# Side-chain changes in a nanobody against 4-carboxymuconolactone decarboxylase

## The starting design

The starting design is a nanobody modelled against a largely helical surface of a bacterial 4-carboxymuconolactone decarboxylase. Its Ile33, Phe37, Phe47 and Ile99 gather around target Trp27, while CDR2 lies against target Phe19 and Ile23, and CDR3 reaches across to target Glu57 and His61. All structures and outcomes here come from a structure prediction model, and none has been tested experimentally.

Target sequence: MPGRRQRTAQGDPFLAPFFETVIEHVWGGVWNRPGLDLKYRSLVVVSVLAATGHNQELKTHLRGALNLGWTVDELREALLQVGAYAGFSAAHEALDVLSEIVTPG

Starting nanobody: QVKLEESGGGSVQTGGSLRLTCAASGRLSDDYIVGWFRQAPGKEREFVSGIIWSGDVSGYADSVKGRFTISRDNAKNTVDLQMNSLKPEDTAIYYCAAIELEYVYRGYGAAEYWGQGTQVTVSS

This is the structural model for those sequences.
Amino acid sequence: MPGRRQRTAQGDPFLAPFFETVIEHVWGGVWNRPGLDLKYRSLVVVSVLAATGHNQELKTHLRGALNLGWTVDELREALLQVGAYAGFSAAHEALDVLSEIVTPG
Amino acid sequence: QVKLEESGGGSVQTGGSLRLTCAASGRLSDDYIVGWFRQAPGKEREFVSGIIWSGDVSGYADSVKGRFTISRDNAKNTVDLQMNSLKPEDTAIYYCAAIELEYVYRGYGAAEYWGQGTQVTVSS
């Protein structure tokens, strides 16, 4: 359903178990666990998004990683490392996203 | 742009009840999660409960399920946590937190906003 963020959980009981799981286990159970600081969680997320080709979300998370204190050089190294495991096509696309952030046109 | 302020903390006996309120001083869209985390002395902060701002879906940590109820009041821009059957292990500083729902599974999952905390003490 394009365009209606307000309707994600509201009015759709089919999706209610999904959003309950998101609240309890993803937000409550993963993101806000104390055992790994948000900075390092952001690097894991950047790596997964790059490897799976989710470049729109990747752009958001690369900006977030920079705000959390990762340098551009460190993120470039991380994306190269992703390429070593996930293939250089994925790395090239991810590096293009990072380049776009640091040289906006 | 959103500030969260907790109220309603205090001291009660085992078996007692308290109601916490989290007031937001900005506009949250309907697709935010607002919820509660708590931190006991010497322990790590843990999730307690959350609700999607529209009020349709809520979730609870196993340790509080059946005893705590989260609800929202959009007119007052608040989220309440009714805590019943309180136990000494519920003693903690309770923090209100909020995040845009989509960020949890598509974006930045750490809470965007945190309150300053309110103390809950449950005595034997």
């Amino acid at each position: 359903m394009p365009g209606r963020r307000q309707r994600t959980a509201q009015g759709d009981p089919f999706l209610a178990p999904f959003f309950e799981t998101v609240i309890e286990h993803v937000w409550g159970g993963v993101w806000n666990r104390p055992g790994l600081d948000l900075k390092y969680r952001s690097l894991v997320v950047v790596s997964v998004l790059a490897a799976t080709g989710h470049n729109q979300e990747l752009k958001t998370h690369l900006r977030g990683a920079l705000n959390l204190g990762w340098t551009v050089d460190e993120l470039r190294e991380a994306l190269l490392q992703v390429g070593a495991y996930a293939g250089f096509s994925a790395a090239h696309e991810a590096l293009d996203v990072l380049s776009e952030i640091v040289t906006p046109g | 742009q959103v500030k969260l302020e907790e109220s309603g903390g205090g001291s009660v006996q085992t078996g007692g009840s308290l109601r916490l309120t989290c007031a937001a001083s900005g506009r949250l869209s309907d697709d935010y999660i607002v919820g509660w985390f708590r931190q006991a002395p010497g322990k790590e902060r843990e999730f307690v409960s959350g609700i999607i701002w529209s009020g349709d879906v809520s979730g609870y940590a196993d340790s509080v399920k059946g005893r705590f109820t989260i609800s929202r009041d959009n007119a007052k821009n608040t989220v309440d946590l009714q805590m019943n059957s309180l136990k000494p292990e519920d003693t903690a500083i309770y923090y209100c937190a909020a995040i845009e729902l989509e960020y949890v599974y598509r974006g930045y999952g750490a809470a965007e906003y945190w309150g300053q905390g309110t103390q809950v003490t449950v005595s034997s």

Numbering is sequential along each chain, without an antibody scheme. Each mutant is made from the running best and compared with it, and changed residues always belong to the nanobody.

## Asp30Ser + Gly59Val

Asp30 in CDR1 has no steady contact, and Gly59 in CDR2 grazes target Ile23 and Glu24. The predicted effect is neutral, so the starting design stays. Val59 packs against target Glu20, Ile23 and Glu24, but losing the backbone hydrogen bond from nanobody Tyr60 to that Glu24 may offset the gain.

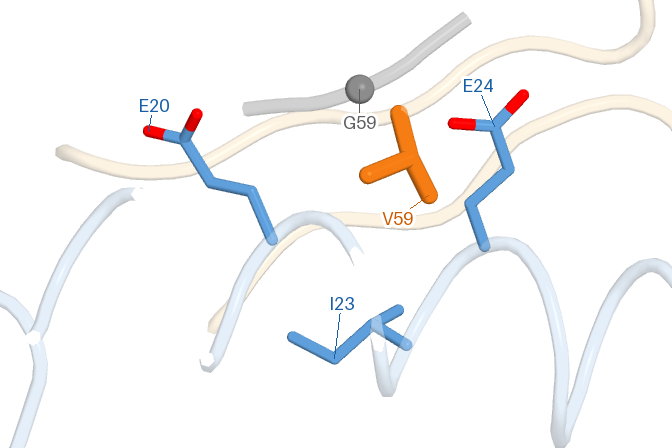
Gly59Val beside target Glu20, Ile23 and Glu24, with the old side chain gray, the new one orange and target residues blue. Only one of the repeated predictions is pictured each time, with dashes for its possible hydrogen bonds; some don't hold up in repeat predictions, and the text doesn't count them.

## Gly59Val + Arg106Glu + Ala110Thr

Gly59 changes alongside two CDR3 residues: Arg106, which forms a salt bridge with target Glu57, and Ala110, which rests on target Leu38. The calculation disfavors this mutant and finds no reliable pose. Repulsion between Glu106 and target Glu57 is one plausible cause.

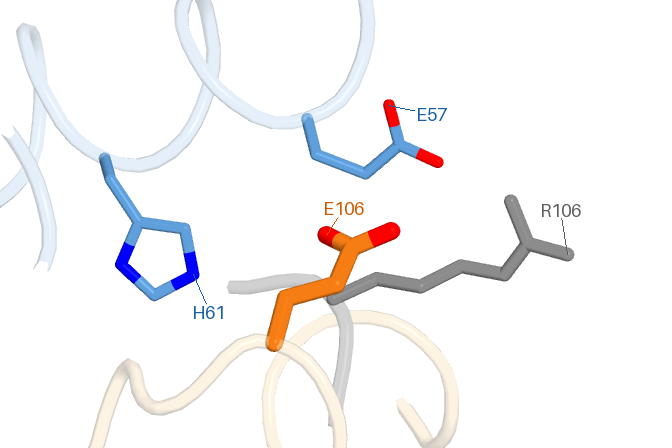
Arg106Glu with target Glu57 and His61.

## Ser58Thr + Tyr105Phe

Ser58 brushes target Glu20, Ile23 and Glu24, while Tyr105 lies on target Phe18, Phe19 and Val22. These changes are expected to hurt. The placement becomes uncertain, and the contacts do not explain why such conservative changes matter.

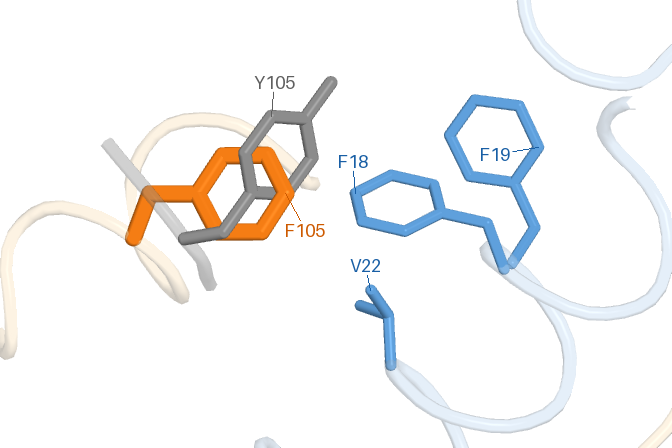
Tyr105Phe laid onto the earlier pose, with target Phe18, Phe19 and Val22.

## Gly50Gln + Glu100Trp + Ala111Leu

Gly50 and Ala111 lightly touch target Trp27, and Glu100 has no steady partner. The predicted effect is negative, with no dependable pose. All three side chains grow, so crowding is possible.

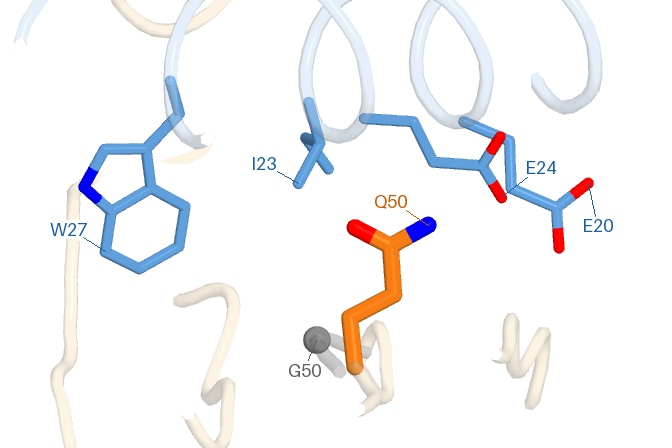
Gly50Gln near target Ile23 and Trp27.

## Gly59Ser + Tyr108Arg

Gly59 sits by target Ile23 and Glu24, and Tyr108 packs against target His61, Gly64 and Leu68. The pair is predicted to be damaging and leaves the pose unresolved. A flexible, charged side chain may replace the ring poorly on this partly nonpolar patch.

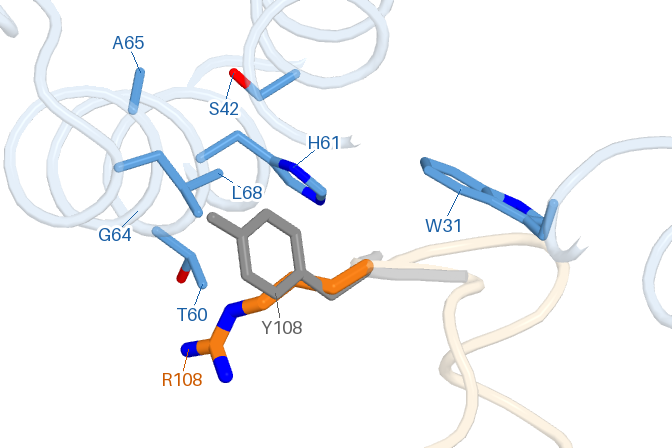
Tyr108Arg near target His61, Gly64 and Leu68.

## Arg106Tyr

Besides its salt bridge to target Glu57, Arg106 makes a backbone hydrogen bond to target His61. The modelled interaction gets stronger, and this mutant becomes the running best. Tyr106 packs against target Leu49, Glu57 and His61, and the nanobody shifts, bringing its framework Glu44 onto target Asp37 and Leu38. Covering this pocket with a ring appears to be worth more than the charge pair.

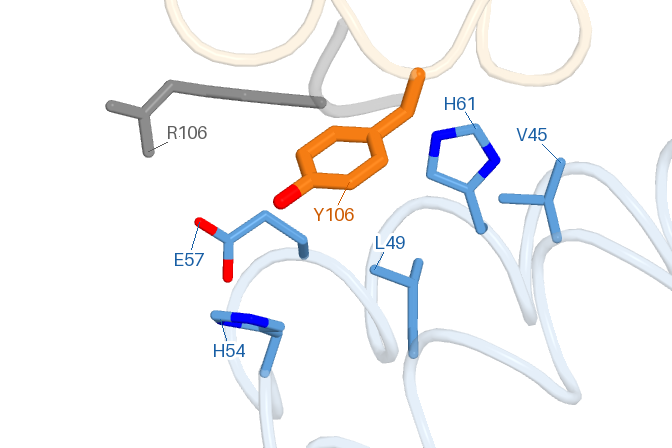
Arg106Tyr with target Leu49, Glu57 and His61.

## Ser54Leu + Tyr106Arg

Ser54 in CDR2 skims target Thr8 and Gln10, while Tyr106 reaches target Leu49. The modelled interaction gets weaker. Leu54 finds no steady partner, Arg106 only grazes target Glu57 and His61, and several starting contacts return as the pose shifts. Losing the ring is the likely cause.

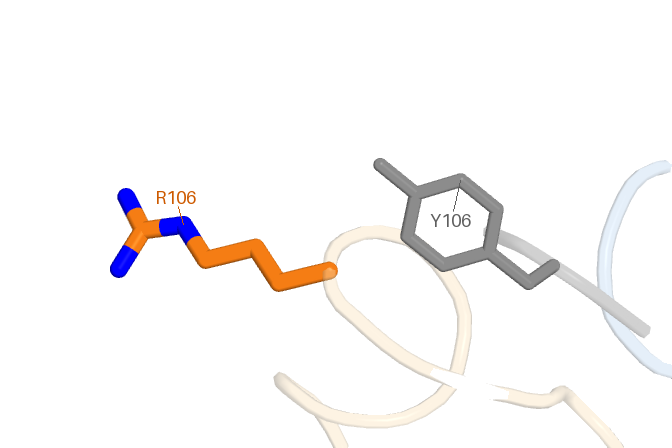
Tyr106Arg with the old binder laid onto the new pose, and no target residue close enough to draw.

## Asp31Glu + Ser54Val

Asp31 in CDR1 and Ser54 both lightly touch target Thr8. The changes are predicted to be tolerated but are not kept. Glu31 forms a salt bridge with target Arg5, and Val54 packs against target Gln10. These contacts may add little because the target's N-terminal segment is probably flexible.

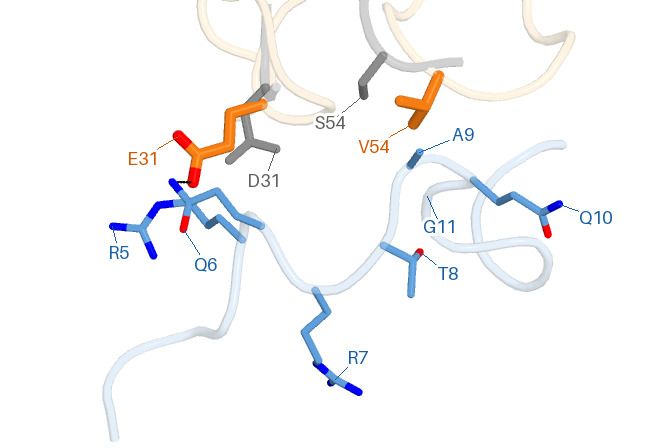
Ser54Val and Asp31Glu along target Arg5 to Gly11.

## Ile33Val + Tyr103Lys + Gly107Pro

Ile33 contacts target Ile23 and Trp27, Tyr103 contacts target Glu57 and Thr60, and Gly107 grazes target Trp27 and Trp31. The calculation shows no preference, and the running best stands. Pro107 packs against both tryptophans, perhaps compensating for nanobody Tyr106 losing its packing against target Leu49 and Glu57.

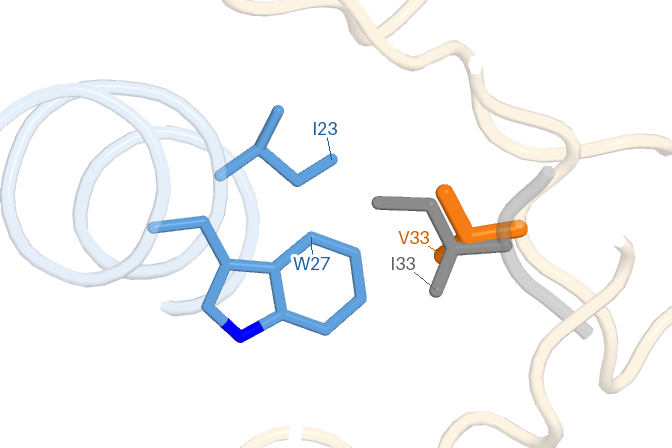
Ile33Val with target Ile23 and Trp27.

## Ser54Ala + Ser58Arg

Ser54 lies near target Gln10 and Ser58 near target Glu24, both in slight contact. The predicted effect is negligible, and neither change is retained. Both replacements remain peripheral, with Arg58 forming no salt bridge.

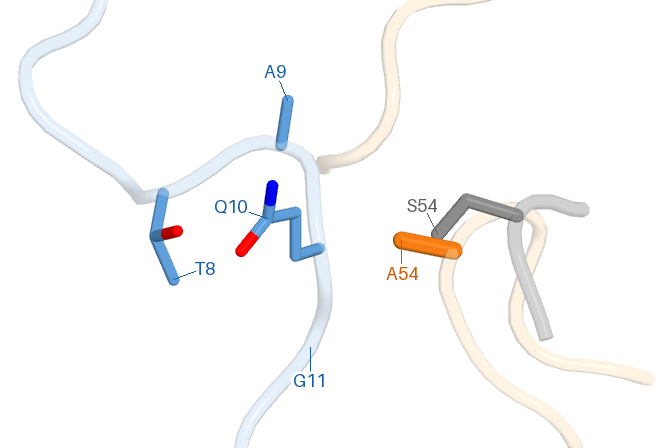
Ser54Ala beside target Thr8 to Gly11.

## Ile33Val + Val57Thr

Ile33 bridges target Ile23 and Trp27, while Val57 rests on target Ala9, Ala16, Phe19 and Glu20. This pair is expected neither to help nor to hurt and is set aside. Val33 still reaches target Trp27, and Thr57 keeps most of the valine's contacts, probably because their shapes are alike.

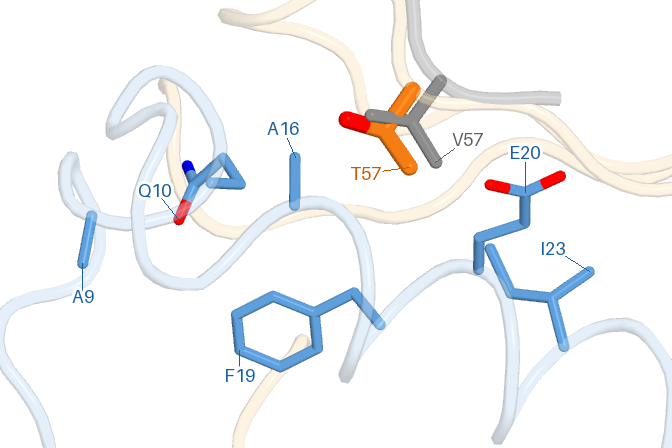
Val57Thr with target Ala16, Phe19 and Glu20.

## Val57Lys + Tyr106Asn

Val57 lies against target Ala16 and Phe19, and Tyr106 against target Leu49, Glu57 and His61. The mutant is strongly disfavored by the calculation, and no credible pose emerges. Lysine may be too long for the first site, and asparagine too small and polar for the second.

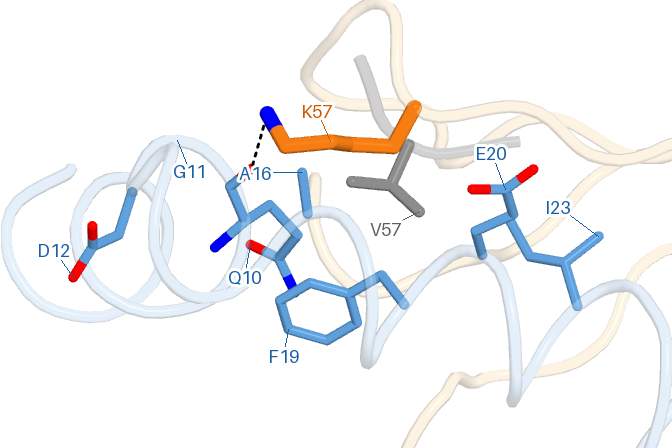
Val57Lys near target Ala16, Phe19 and Glu20.

## Gly50Pro + Tyr106Val

Gly50 just reaches target Ile23, while Tyr106 occupies the pocket by target Leu49. The predicted effect is strongly negative, with no settled placement. Proline may distort the nanobody's strand, and valine probably lacks the ring's reach.

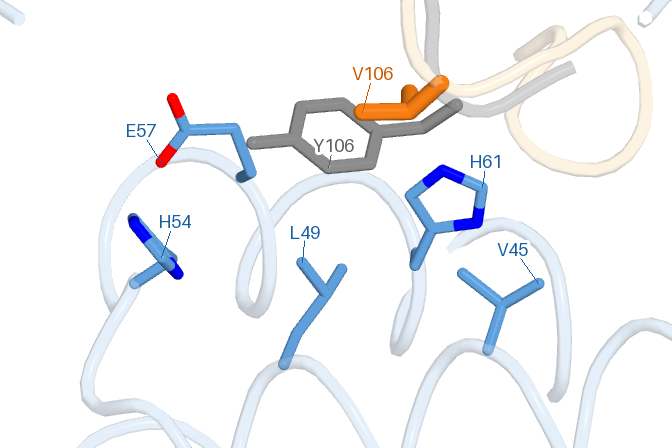
Tyr106Val near target Leu49, Glu57 and His61.

## Tyr103Asp + Gly109Gln

Tyr103 packs against target Glu57 and Thr60, and Gly109 only skims target Trp31, Gly64 and Leu68. The pair is predicted to be advantageous and is carried forward. Asp103 hydrogen-bonds to target Thr60, while Gln109 packs against the residues glycine skimmed and hydrogen-bonds to target His61. Together these gains seem to outweigh the hydrogen bonds that nanobody Tyr108 loses to target Trp31 and Asn32.

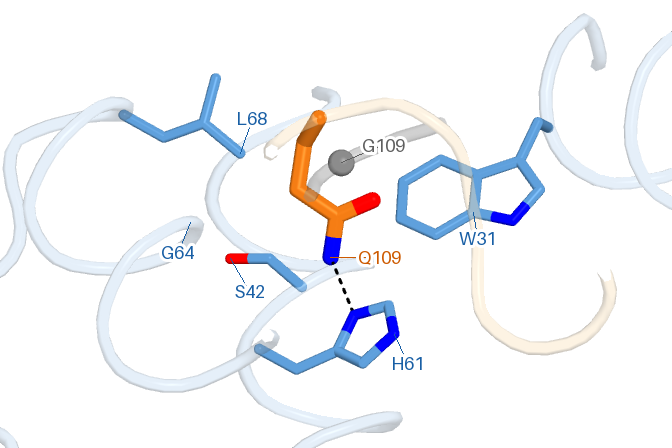
Gly109Gln with target Trp31, His61, Gly64 and Leu68.

## Gly59Pro + Leu101Lys + Tyr108Lys

Gly59 borders target Glu24, Leu101 contacts target Phe19, and Tyr108 now lies against target Trp27 and Trp31. The combination is expected to hurt badly and gives no trustworthy pose. Losing the ring at 108 or constraining the backbone at 59 could be responsible, though neither is tested alone.

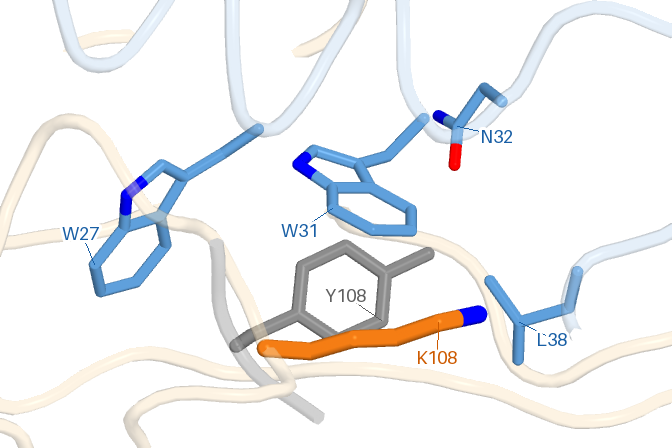
Tyr108Lys near target Trp27 and Trp31.

## Val104Ala + Tyr105Ile + Tyr108Phe

Val104 touches target Phe19, Val22 and Trp27, Tyr105 touches target Phe18 and Val22, and Tyr108 touches target Trp27 and Trp31. The calculation favors this mutant, making it the running best. Ala104 keeps a backbone hydrogen bond to target Trp27, Ile105 meets target Phe18 and Phe19, and Phe108 retains both tryptophans. Smaller side chains may let CDR3 settle better, as nanobody Asp103 gains a backbone hydrogen bond to target His61. Nanobody Asp31 also forms a salt bridge with target Arg7.

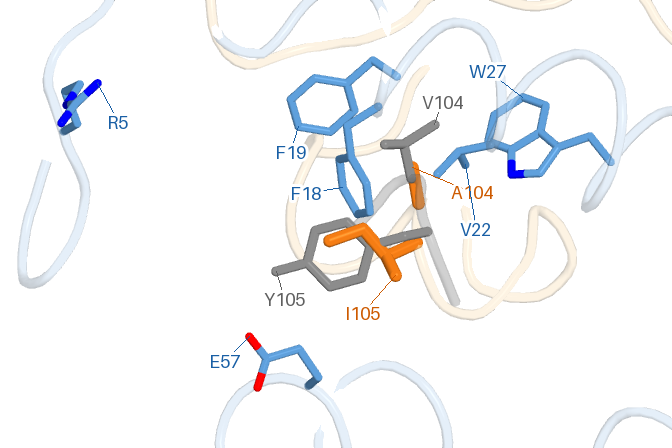
Tyr105Ile and Val104Ala with target Phe18, Phe19, Val22 and Trp27.

## Ile52Val + Leu101Lys

Ile52 and Leu101 both pack against target Phe19, and Leu101 also meets target Arg7. The predicted effect is positive, and both changes are kept. Val52 touches the target only lightly, Lys101 stays on target Phe19, and nanobody Glu102 gains packing against target Glu57. These contacts do not clearly explain the improvement.

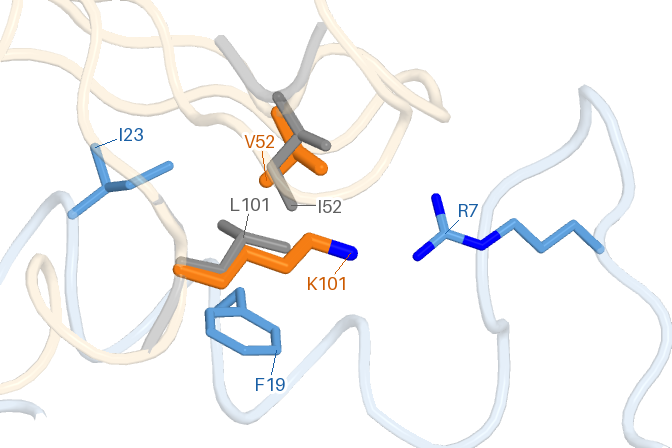
Leu101Lys and Ile52Val with target Arg7, Phe19 and Ile23.

## Gly55Glu + Tyr106Arg

Gly55 in CDR2 has no steady partner, while Tyr106 contacts target Leu49, Glu57 and His61. The modelled interaction gets much weaker. Glu55 hydrogen-bonds to the backbone of target Asp12, but Arg106 packs against target Thr60 instead, and nanobody Ile33 loses target Trp27. New peripheral contacts apparently cannot replace central packing.

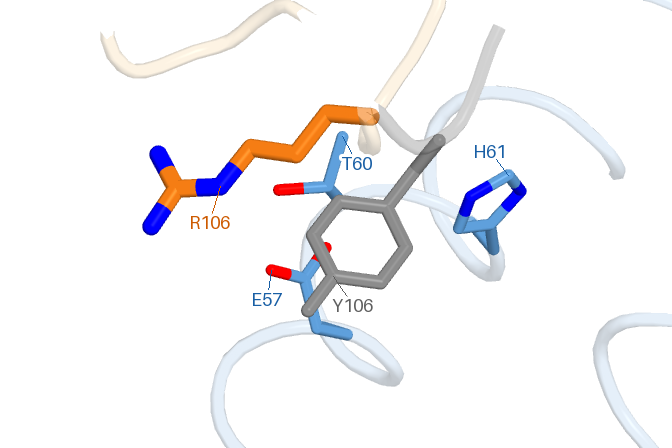
Tyr106Arg with the old binder laid onto the new pose, near target Glu57, Thr60 and His61.

## Gly59Glu + Ala104Arg

Gly59 grazes target Ile23 and Glu24, and Ala104 holds target Trp27 through packing and a backbone hydrogen bond. The changes are predicted to be highly damaging. Glu59 sits close to the like charges of target Glu20 and Glu24, while Arg104 leaves target Trp27 and only brushes target Glu57. Repulsion and the lost anchor probably both contribute.

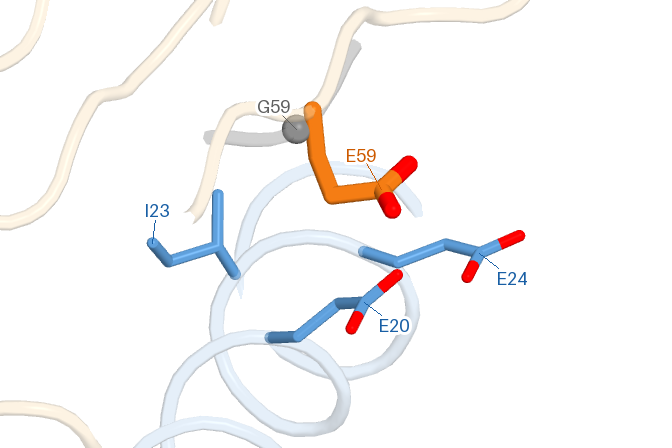
Gly59Glu with target Glu20, Ile23 and Glu24.

## The final design

The best design overall carries Ile52Val + Leu101Lys + Tyr103Asp + Val104Ala + Tyr105Ile + Arg106Tyr + Tyr108Phe + Gly109Gln. Its interface is confidently modelled, and the calculation favors it far above the start.

Final nanobody: QVKLEESGGGSVQTGGSLRLTCAASGRLSDDYIVGWFRQAPGKEREFVSGIVWSGDVSGYADSVKGRFTISRDNAKNTVDLQMNSLKPEDTAIYYCAAIEKEDAIYGFQAAEYWGQGTQVTVSS

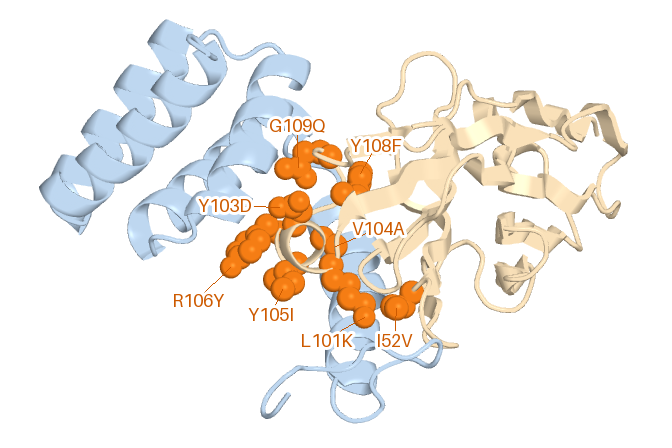
The final complex, with the target pale blue, the nanobody pale orange and side chains that differ from the start as orange spheres.

## What the target wants from a binder

The predictions favor a nonpolar cluster around target Trp27, supplied by nanobody Ile33, Phe37, Phe47, Ile99, a small residue at 104 and an aromatic ring at 108. The clearest preference, and the only one isolated by a single change, is for tyrosine at 106 against target Leu49, Glu57 and His61. Asp103 and Gln109 are favored as a pair, offering hydrogen bonds to target Thr60 and His61. Compact branched side chains suit 57 and 105, near target Ala16 and Phe18 respectively, whereas changes at 31 and 54 bring no predicted gain.

Although the evidence comes from combined changes, the predictions argue against replacing the rings at 106 and 108 with charged or small residues, enlarging Gly50, placing arginine at 104, or putting an acid at 59 beside target Glu20 and Glu24.